User: The target is a DUF7606 domain-containing protein from Gammaproteobacteria.

Target sequence: MDESTVVRKAVNYNCGHGQRLKVTYGFNKQGLPTYAQAYLSGKTRFMPINLYLSDMVGTTFGDDNNFSLHTAGITSKKYRADIQVQSPSSEIIYKSCSAR

Starting antibody Fv: VH: EVQLQQSGTVLARPGTSVKMSCKASGYNFLMSRIHWVKQRPGQGLEWIGSINPYKGRANYKQKFKGKAKLTAVTSASTAYMEVNSLTNEDSAVYYCTRVDLLELKAYWGQGTLVTVSA VL: DIQMTQTTSSLSASLGDRVTIGCRASQDNRGPVNWYQQKPDGAVRLLIYYDDDLASGVPSRFSGSGSGTHFSLTISNLEQEDIGTYFCHQSRIYGWTFGSGTKLEIK

Computed backbone of the complex, before any changes:
Amino acid sequence: MDESTVVRKAVNYNCGHGQRLKVTYGFNKQGLPTYAQAYLSGKTRFMPINLYLSDMVGTTFGDDNNFSLHTAGITSKKYRADIQVQSPSSEIIYKSCSAR
Amino acid sequence: EVQLQQSGTVLARPGTSVKMSCKASGYNFLMSRIHWVKQRPGQGLEWIGSINPYKGRANYKQKFKGKAKLTAVTSASTAYMEVNSLTNEDSAVYYCTRVDLLELKAYWGQGTLVTVSA
Amino acid sequence: DIQMTQTTSSLSASLGDRVTIGCRASQDNRGPVNWYQQKPDGAVRLLIYYDDDLASGVPSRFSGSGSGTHFSLTISNLEQEDIGTYFCHQSRIYGWTFGSGTKLEIK
Repeated sequence: MDESTVVRKAVNYNCGHGQRLKVTYGFNKQGLPTYAQAYLSGKTRFMPINLYLSDMVGTTFGDDNNFSLHTAGITSKKYRADIQVQSPSSEIIYKSCSAR
Repeated sequence: EVQLQQSGTVLARPGTSVKMSCKASGYNFLMSRIHWVKQRPGQGLEWIGSINPYKGRANYKQKFKGKAKLTAVTSASTAYMEVNSLTNEDSAVYYCTRVDLLELKAYWGQGTLVTVSA
Repeated sequence: DIQMTQTTSSLSASLGDRVTIGCRASQDNRGPVNWYQQKPDGAVRLLIYYDDDLASGVPSRFSGSGSGTHFSLTISNLEQEDIGTYFCHQSRIYGWTFGSGTKLEIK
């Protein structure tokens, strides 16, 4: 999938409405994010880094035609910031998610 | 060399609109959002909103929804902000900025001074 | 909404000093804190991202620390070029929040 990935980190989240979510993040050799992966709407979804919507202070995985995950500027050393997940229809399906 | 070049000073009357520009060069304009920041004289930095040049989608701080309009013209590598219904509270320097993930650096325009007076 | 408070609005220090600028978030949302410098001429640059990582080209005399709701920026061995206003910052999913700013002067 993404050949630059050298390490993966998993985070468990508590979200609004009593929801829970586990996300696996990929990172490259420079410690920069490459993808996020989570079980969403009955299937494991792979969300590659979106270089058009990401910067050093804000990271977006996926895009507006697919599932997307939004968070602060994460790295392989610091990847436990709050997240939000949107469906392909841009509906927020997980919000107020804090790392456990 | 990455640059964000902003349009010049605007003197405006209350109730009118101003449209300012932020021309990008030295990088792929479609990469990363362009953020807009307001700074009133002697005050701190206040985020207005951002635009995704790739999709043309903007996000706004609640107080600026309907007050500010962000657009981008990809063929000109230029982002725009229009502020309507000007009042004295809109007198400020307005910055555009992007933060580059790959170079680990922020780039800021030089600012556009808007003065609103009768 | 998260508010970022810098209770010290200005401070004066001598060349070579070690200074610390504080920032408090109104609640612990586990969001990382970044630091920006604005020079007297208005030019702004990113100094620190994600609590304590240096941005490209930033001298190592700048350092960040903190967690939870309390964060700080430390400038060791203060130099003349460090005059300016320092802002803490968080990037949230729907927007940015800046602290109120701390103006640093050299006496």

Model: All structures and binding effects here are computed predictions rather than measurements.

User: Numbering each chain sequentially, with H: for heavy, L: for light and no prefix for the target, what does H:S32G do?

Model: H:S32, in CDR-H1, shares a backbone hydrogen bond with Y52. The mutant is predicted to bind much more tightly and becomes the working design. That bond survives, and although H:V99 and L:Y50 lose some contacts, new hydrogen bonds join H:R33 to the L53 backbone, H:H35 to D55 and H:N52 to the Y52 backbone. Removing the side chain probably lets the loop settle closer.

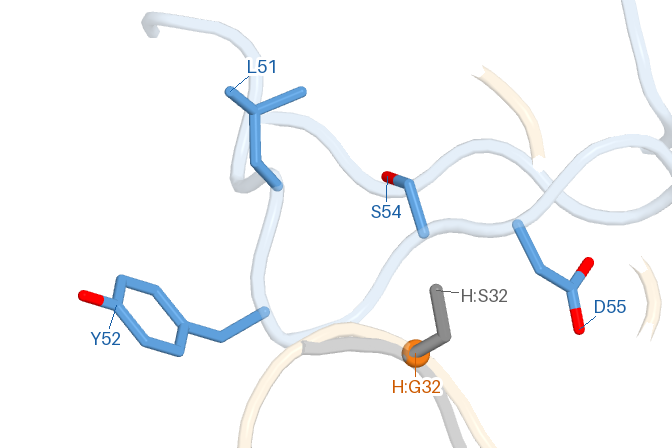
H:S32G near Y52 and D55, with the old side chain gray, the new one orange and target residues blue. Throughout, dashed lines are the polar contacts of just the one model drawn; the description keeps to bonds found in a majority of the models.

User: What about H:Y54I together with L:R30W?

Model: H:Y54, in CDR-H2, rests against Y52. L:R30, in CDR-L1, hydrogen-bonds to the A99 backbone and lies near the similarly charged R80. The pair comes out far behind in the prediction and is dropped. No reliable pose emerges, so neither swap can be singled out.

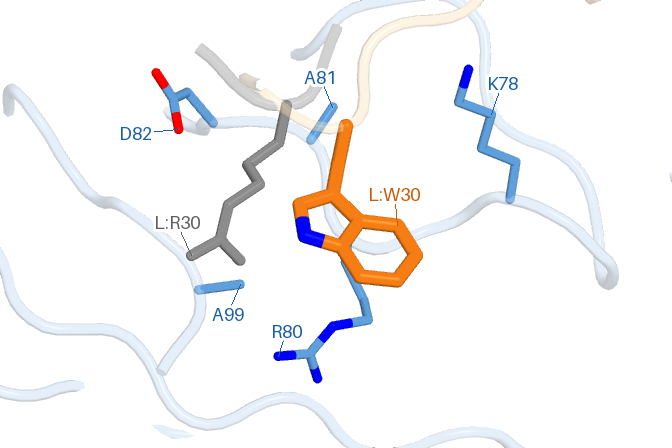
L:R30W beside R80, D82 and A99.

User: And H:K55N?

Model: This CDR-H2 lysine lies against D64 and forms a salt bridge with it. The swap is predicted to diminish binding, so lysine stays. Asparagine only grazes L53 and D64, and the hydrogen bonds from H:R33 to L53, H:H35 to D55 and H:V99 to M56 disappear. A short, neutral side chain likely suits this acidic spot less well.

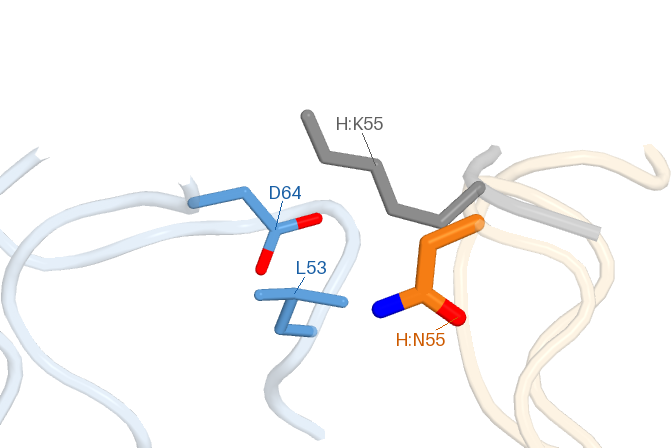
H:K55N with L53 and D64.

User: How does H:G32Y fare?

Model: The glycine holds the backbone bond to Y52. With tyrosine, the design is predicted to bind much more weakly, and glycine is retained. The complex cannot be modelled with confidence. Since glycine also outperforms serine, there is probably little room where these backbones meet.

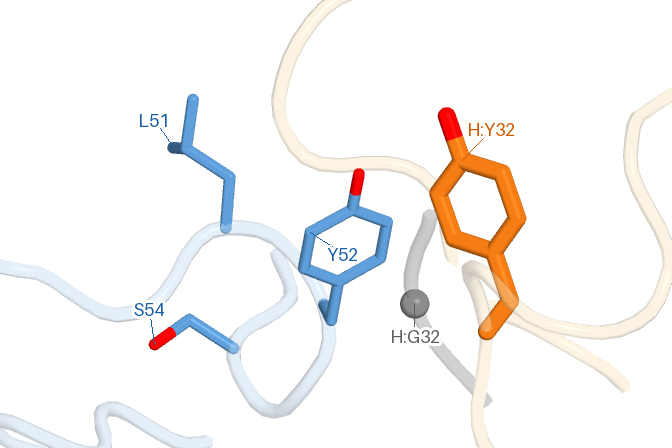
H:G32Y among L51, Y52 and S54.

User: What happens with H:R57K?

Model: H:R57, in CDR-H2, also forms a salt bridge with D64. The mutant falls far behind in the prediction and is set aside. Lysine finds no lasting partner, and H:H35, H:N52 and H:V99 lose hydrogen bonds. The charge is unchanged, so arginine's reach and broad guanidinium group seem to matter.

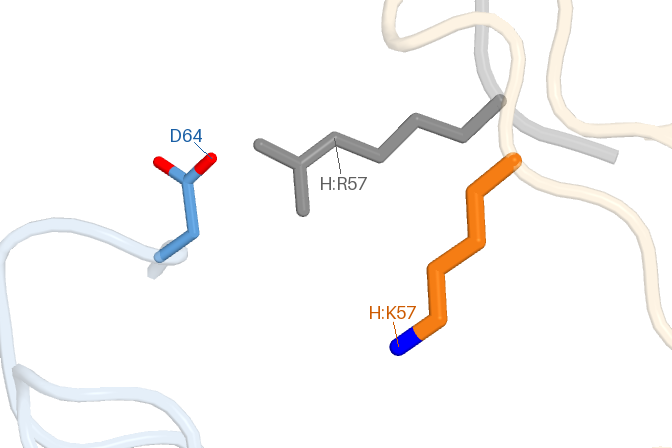
H:R57K next to D64.

User: What does H:Y54Q do?

Model: It replaces the ring lying against Y52. Predicted binding diminishes sharply, so tyrosine remains. The pose is too uncertain to read contacts from, but the pairing of aromatic rings may be important. The isoleucine mutant fits that idea, though it carries a second swap.

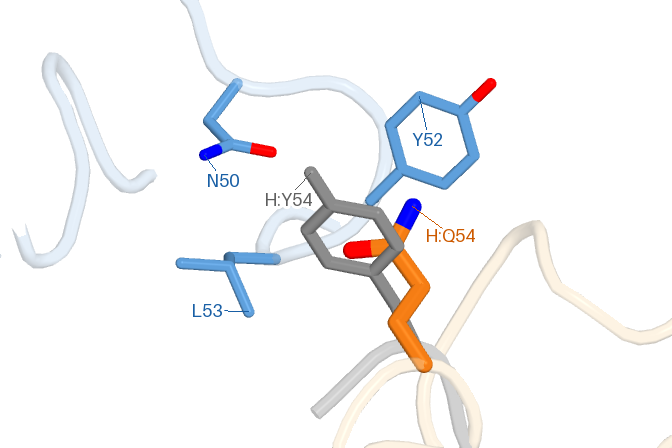
H:Y54Q laid onto the earlier design's pose, with N50, Y52 and L53.

User: Suppose H:K55Y is combined with H:L101A?

Model: H:K55 pairs with D64, while H:L101, in CDR-H3, touches D55 and M56. This mutant is predicted to bind more weakly and is not kept. Tyrosine hydrogen-bonds to N50 and leans on L53 and D64, and alanine keeps leucine's partners. However, the salt bridge goes, along with the same hydrogen bonds lost with H:K55N. The missing charge may be a shared cause, but the alanine could contribute too.

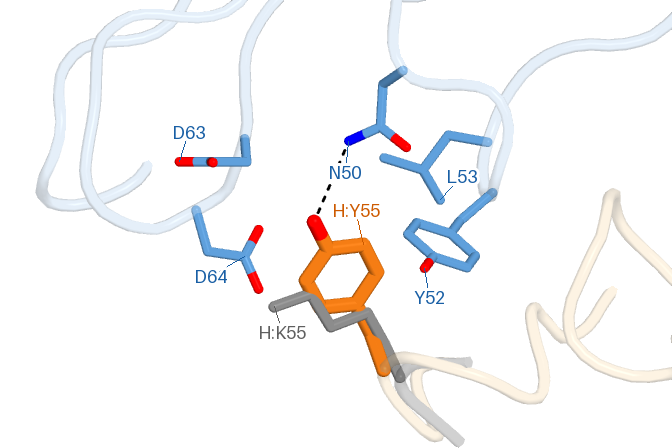
H:K55Y near N50, L53 and D64.

User: And H:D100E?

Model: This CDR-H3 aspartate only brushes M56. A large drop in binding is predicted, and the working design stands. Glutamate brushes M56 too, so direct contact does not explain the result. The H:H35 bond to D55 and the H:V99 backbone bond to M56 vanish, perhaps because the longer side chain disturbs the loop.

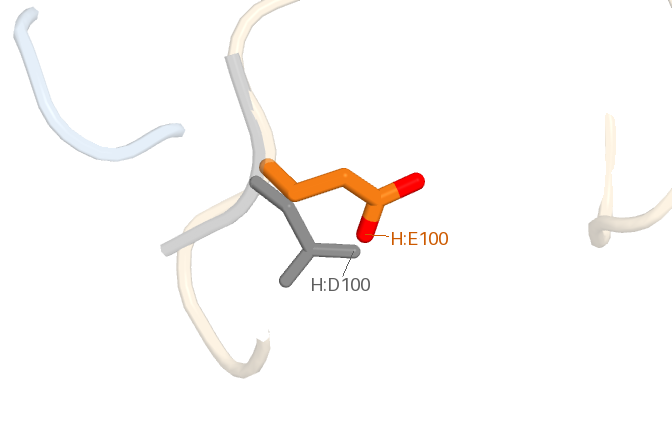
H:D100E, with no target residue close enough to be drawn.

User: How about L:D51S?

Model: L:D51, in CDR-L2, makes only glancing contact with K78. The swap comes out far behind in the prediction and is discarded. Serine has no consistent target contact. L:Y50 gains contacts with I74 and K78, but H:H35 and H:N52 lose hydrogen bonds and H:K55 loses its salt bridge. A negative charge near K78 may help align the whole Fv.

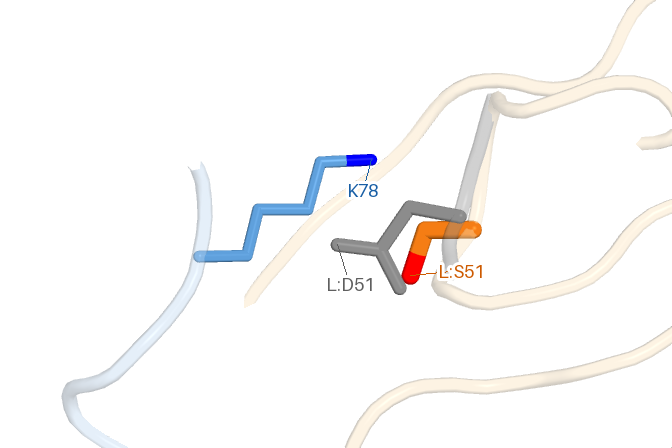
L:D51S beside K78.

User: What is the effect of L:R30G?

Model: The arginine bonds to the A99 backbone while sitting close to R80. The swap is predicted to boost binding greatly, and the working design now carries it alongside H:S32G. Glycine merely skims K78, R80 and A81. L:Y50 and L:D52 lose bonds to K78, but H:R33 gains a salt bridge with D55, H:V99 meets D55 and H:L102 reaches L51. Shedding both bulk and a repulsive charge plausibly lets the Fv seat better.

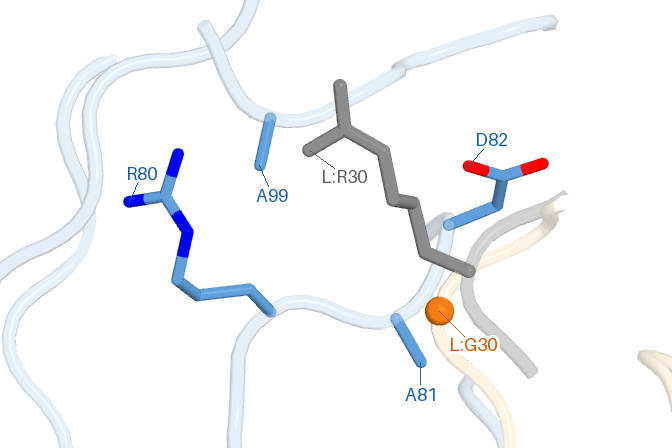
L:R30G with R80, A81, D82 and A99.

User: And L:G31T, next door?

Model: L:G31 makes a backbone hydrogen bond to K78. The mutant is predicted to bind far more weakly and is not carried forward. Threonine loses that bond and just grazes A72 and A81. L:Y50 and L:D52 regain their bonds to K78, but H:R33 lets go of L53 and D55. A side chain that branches so near the backbone may be awkward here.

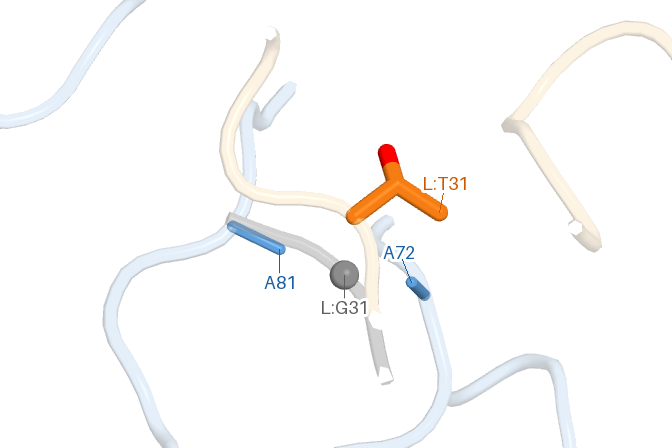
L:G31T near A72 and A81.

User: What about L:G30L with L:D53A?

Model: L:G30 lightly touches K78, R80 and A81, and L:D53, in CDR-L2, forms a salt bridge with K77. Together the swaps are predicted to diminish binding greatly, so neither is adopted. Leucine lies against R80, while alanine has no stable contact. L:D52 also loses its bridge to K77, and L:N29 its backbone bond to D82. Added bulk, lost charge or both could be responsible.

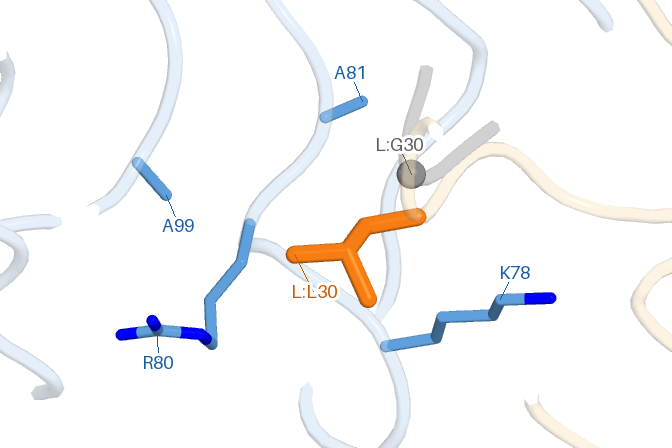
L:G30L among K78, R80, A81 and A99.

User: How does L:Y49A do?

Model: This framework tyrosine sits against M56. The mutant lands far behind in the prediction, and tyrosine stays. Alanine still touches M56, but H:R33 loses its bonds to L53 and D55, and H:V99 leaves D55. The large ring probably helps hold M56 and the neighboring loop residues in register.

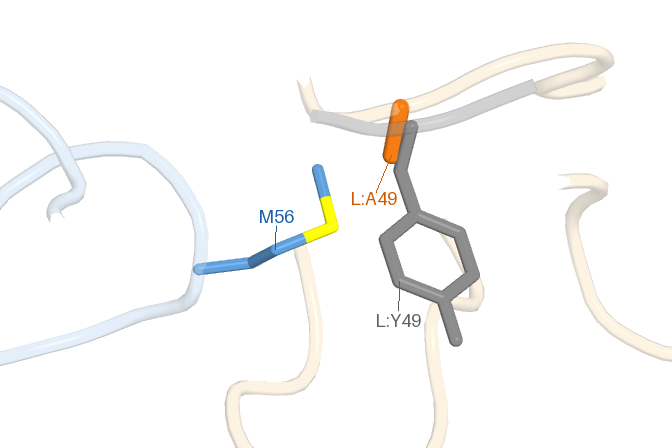
L:Y49A beside M56.

User: And L:G31A with L:P32F?

Model: In CDR-L1, L:G31 makes the backbone bond to K78 and L:P32 touches G73. This pair is predicted to bind more tightly and joins the working design. Alanine preserves the bond, and phenylalanine spreads across G73, I74, T75 and K78. H:L102 also reaches M1, though the H:K55 and L:D52 salt bridges are lost. The ring's broader coverage may help, but neither swap is tested alone.

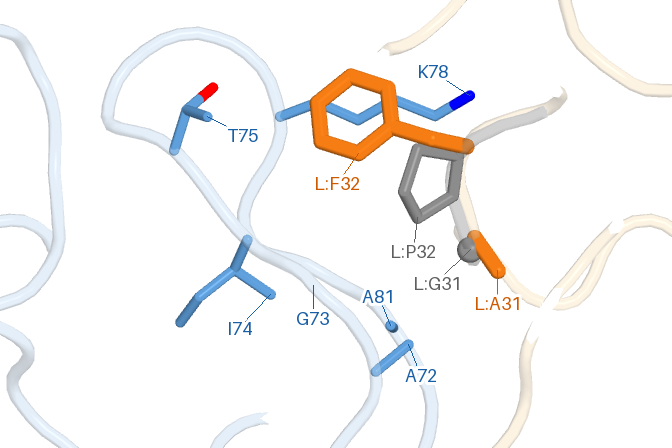
L:P32F and L:G31A with G73, I74, T75 and K78.

User: What does H:M31I do?

Model: H:M31, in CDR-H1, contacts L51 and Y52. Predicted binding is about the same, so methionine stays. Isoleucine touches Y52 but not L51, while H:K55 recovers its salt bridge with D64. Those changes may offset each other.

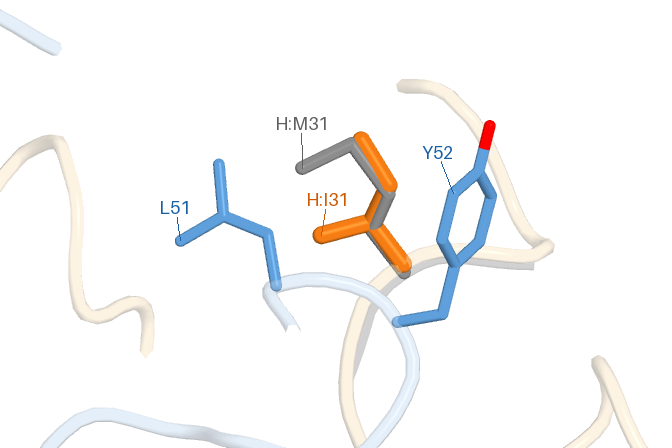
H:M31I next to L51 and Y52.

User: Which design is best overall, and what does this target want?

Model: The best combines H:S32G, L:R30G, L:G31A and L:P32F. It has a confidently modelled interface and is predicted to bind much more tightly than the starting Fv.

Final sequence: VH: EVQLQQSGTVLARPGTSVKMSCKASGYNFLMGRIHWVKQRPGQGLEWIGSINPYKGRANYKQKFKGKAKLTAVTSASTAYMEVNSLTNEDSAVYYCTRVDLLELKAYWGQGTLVTVSA VL: DIQMTQTTSSLSASLGDRVTIGCRASQDNGAFVNWYQQKPDGAVRLLIYYDDDLASGVPSRFSGSGSGTHFSLTISNLEQEDIGTYFCHQSRIYGWTFGSGTKLEIK

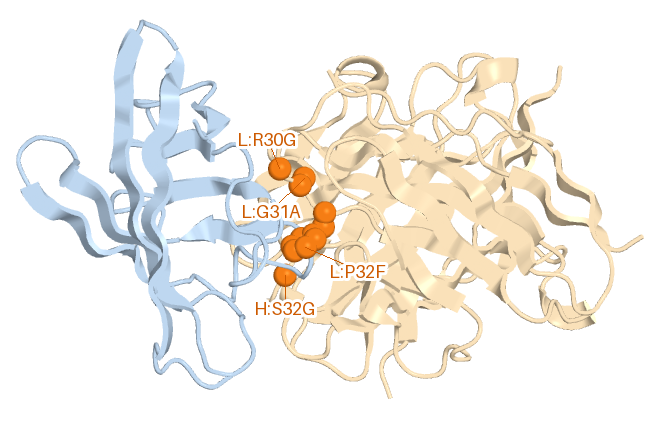
The whole final complex, with the target pale blue, the binder pale orange and side chains that differ from the start as orange spheres.

The predictions favor a close fit to the target loop from L51 to V57. Around Y52, that means glycine at H:32, tyrosine at H:54 and a hydrophobic residue such as methionine or isoleucine at H:31. H:R33 and H:H35 supply polar partners for D55. H:V99, H:L101, H:L104, L:L46, L:Y49 and L:Y50 surround M56 with aliphatic and aromatic side chains, while L:S91 and L:W96 meet V57.

On either side, the predictions favor complementary charge: arginine at H:57 and lysine at H:55 near D64, and aspartate at L:51 facing K78. In CDR-L1, they prefer glycine at L:30, followed by alanine and phenylalanine as a pair, with the ring over G73 to T75.

They argue against bulk at H:32, arginine at L:30 beside R80, threonine at L:31 and removing the ring at H:54 or L:49. Even swaps that preserve charge, H:R57K and H:D100E, carry a large predicted cost, so side-chain length and shape appear to matter too.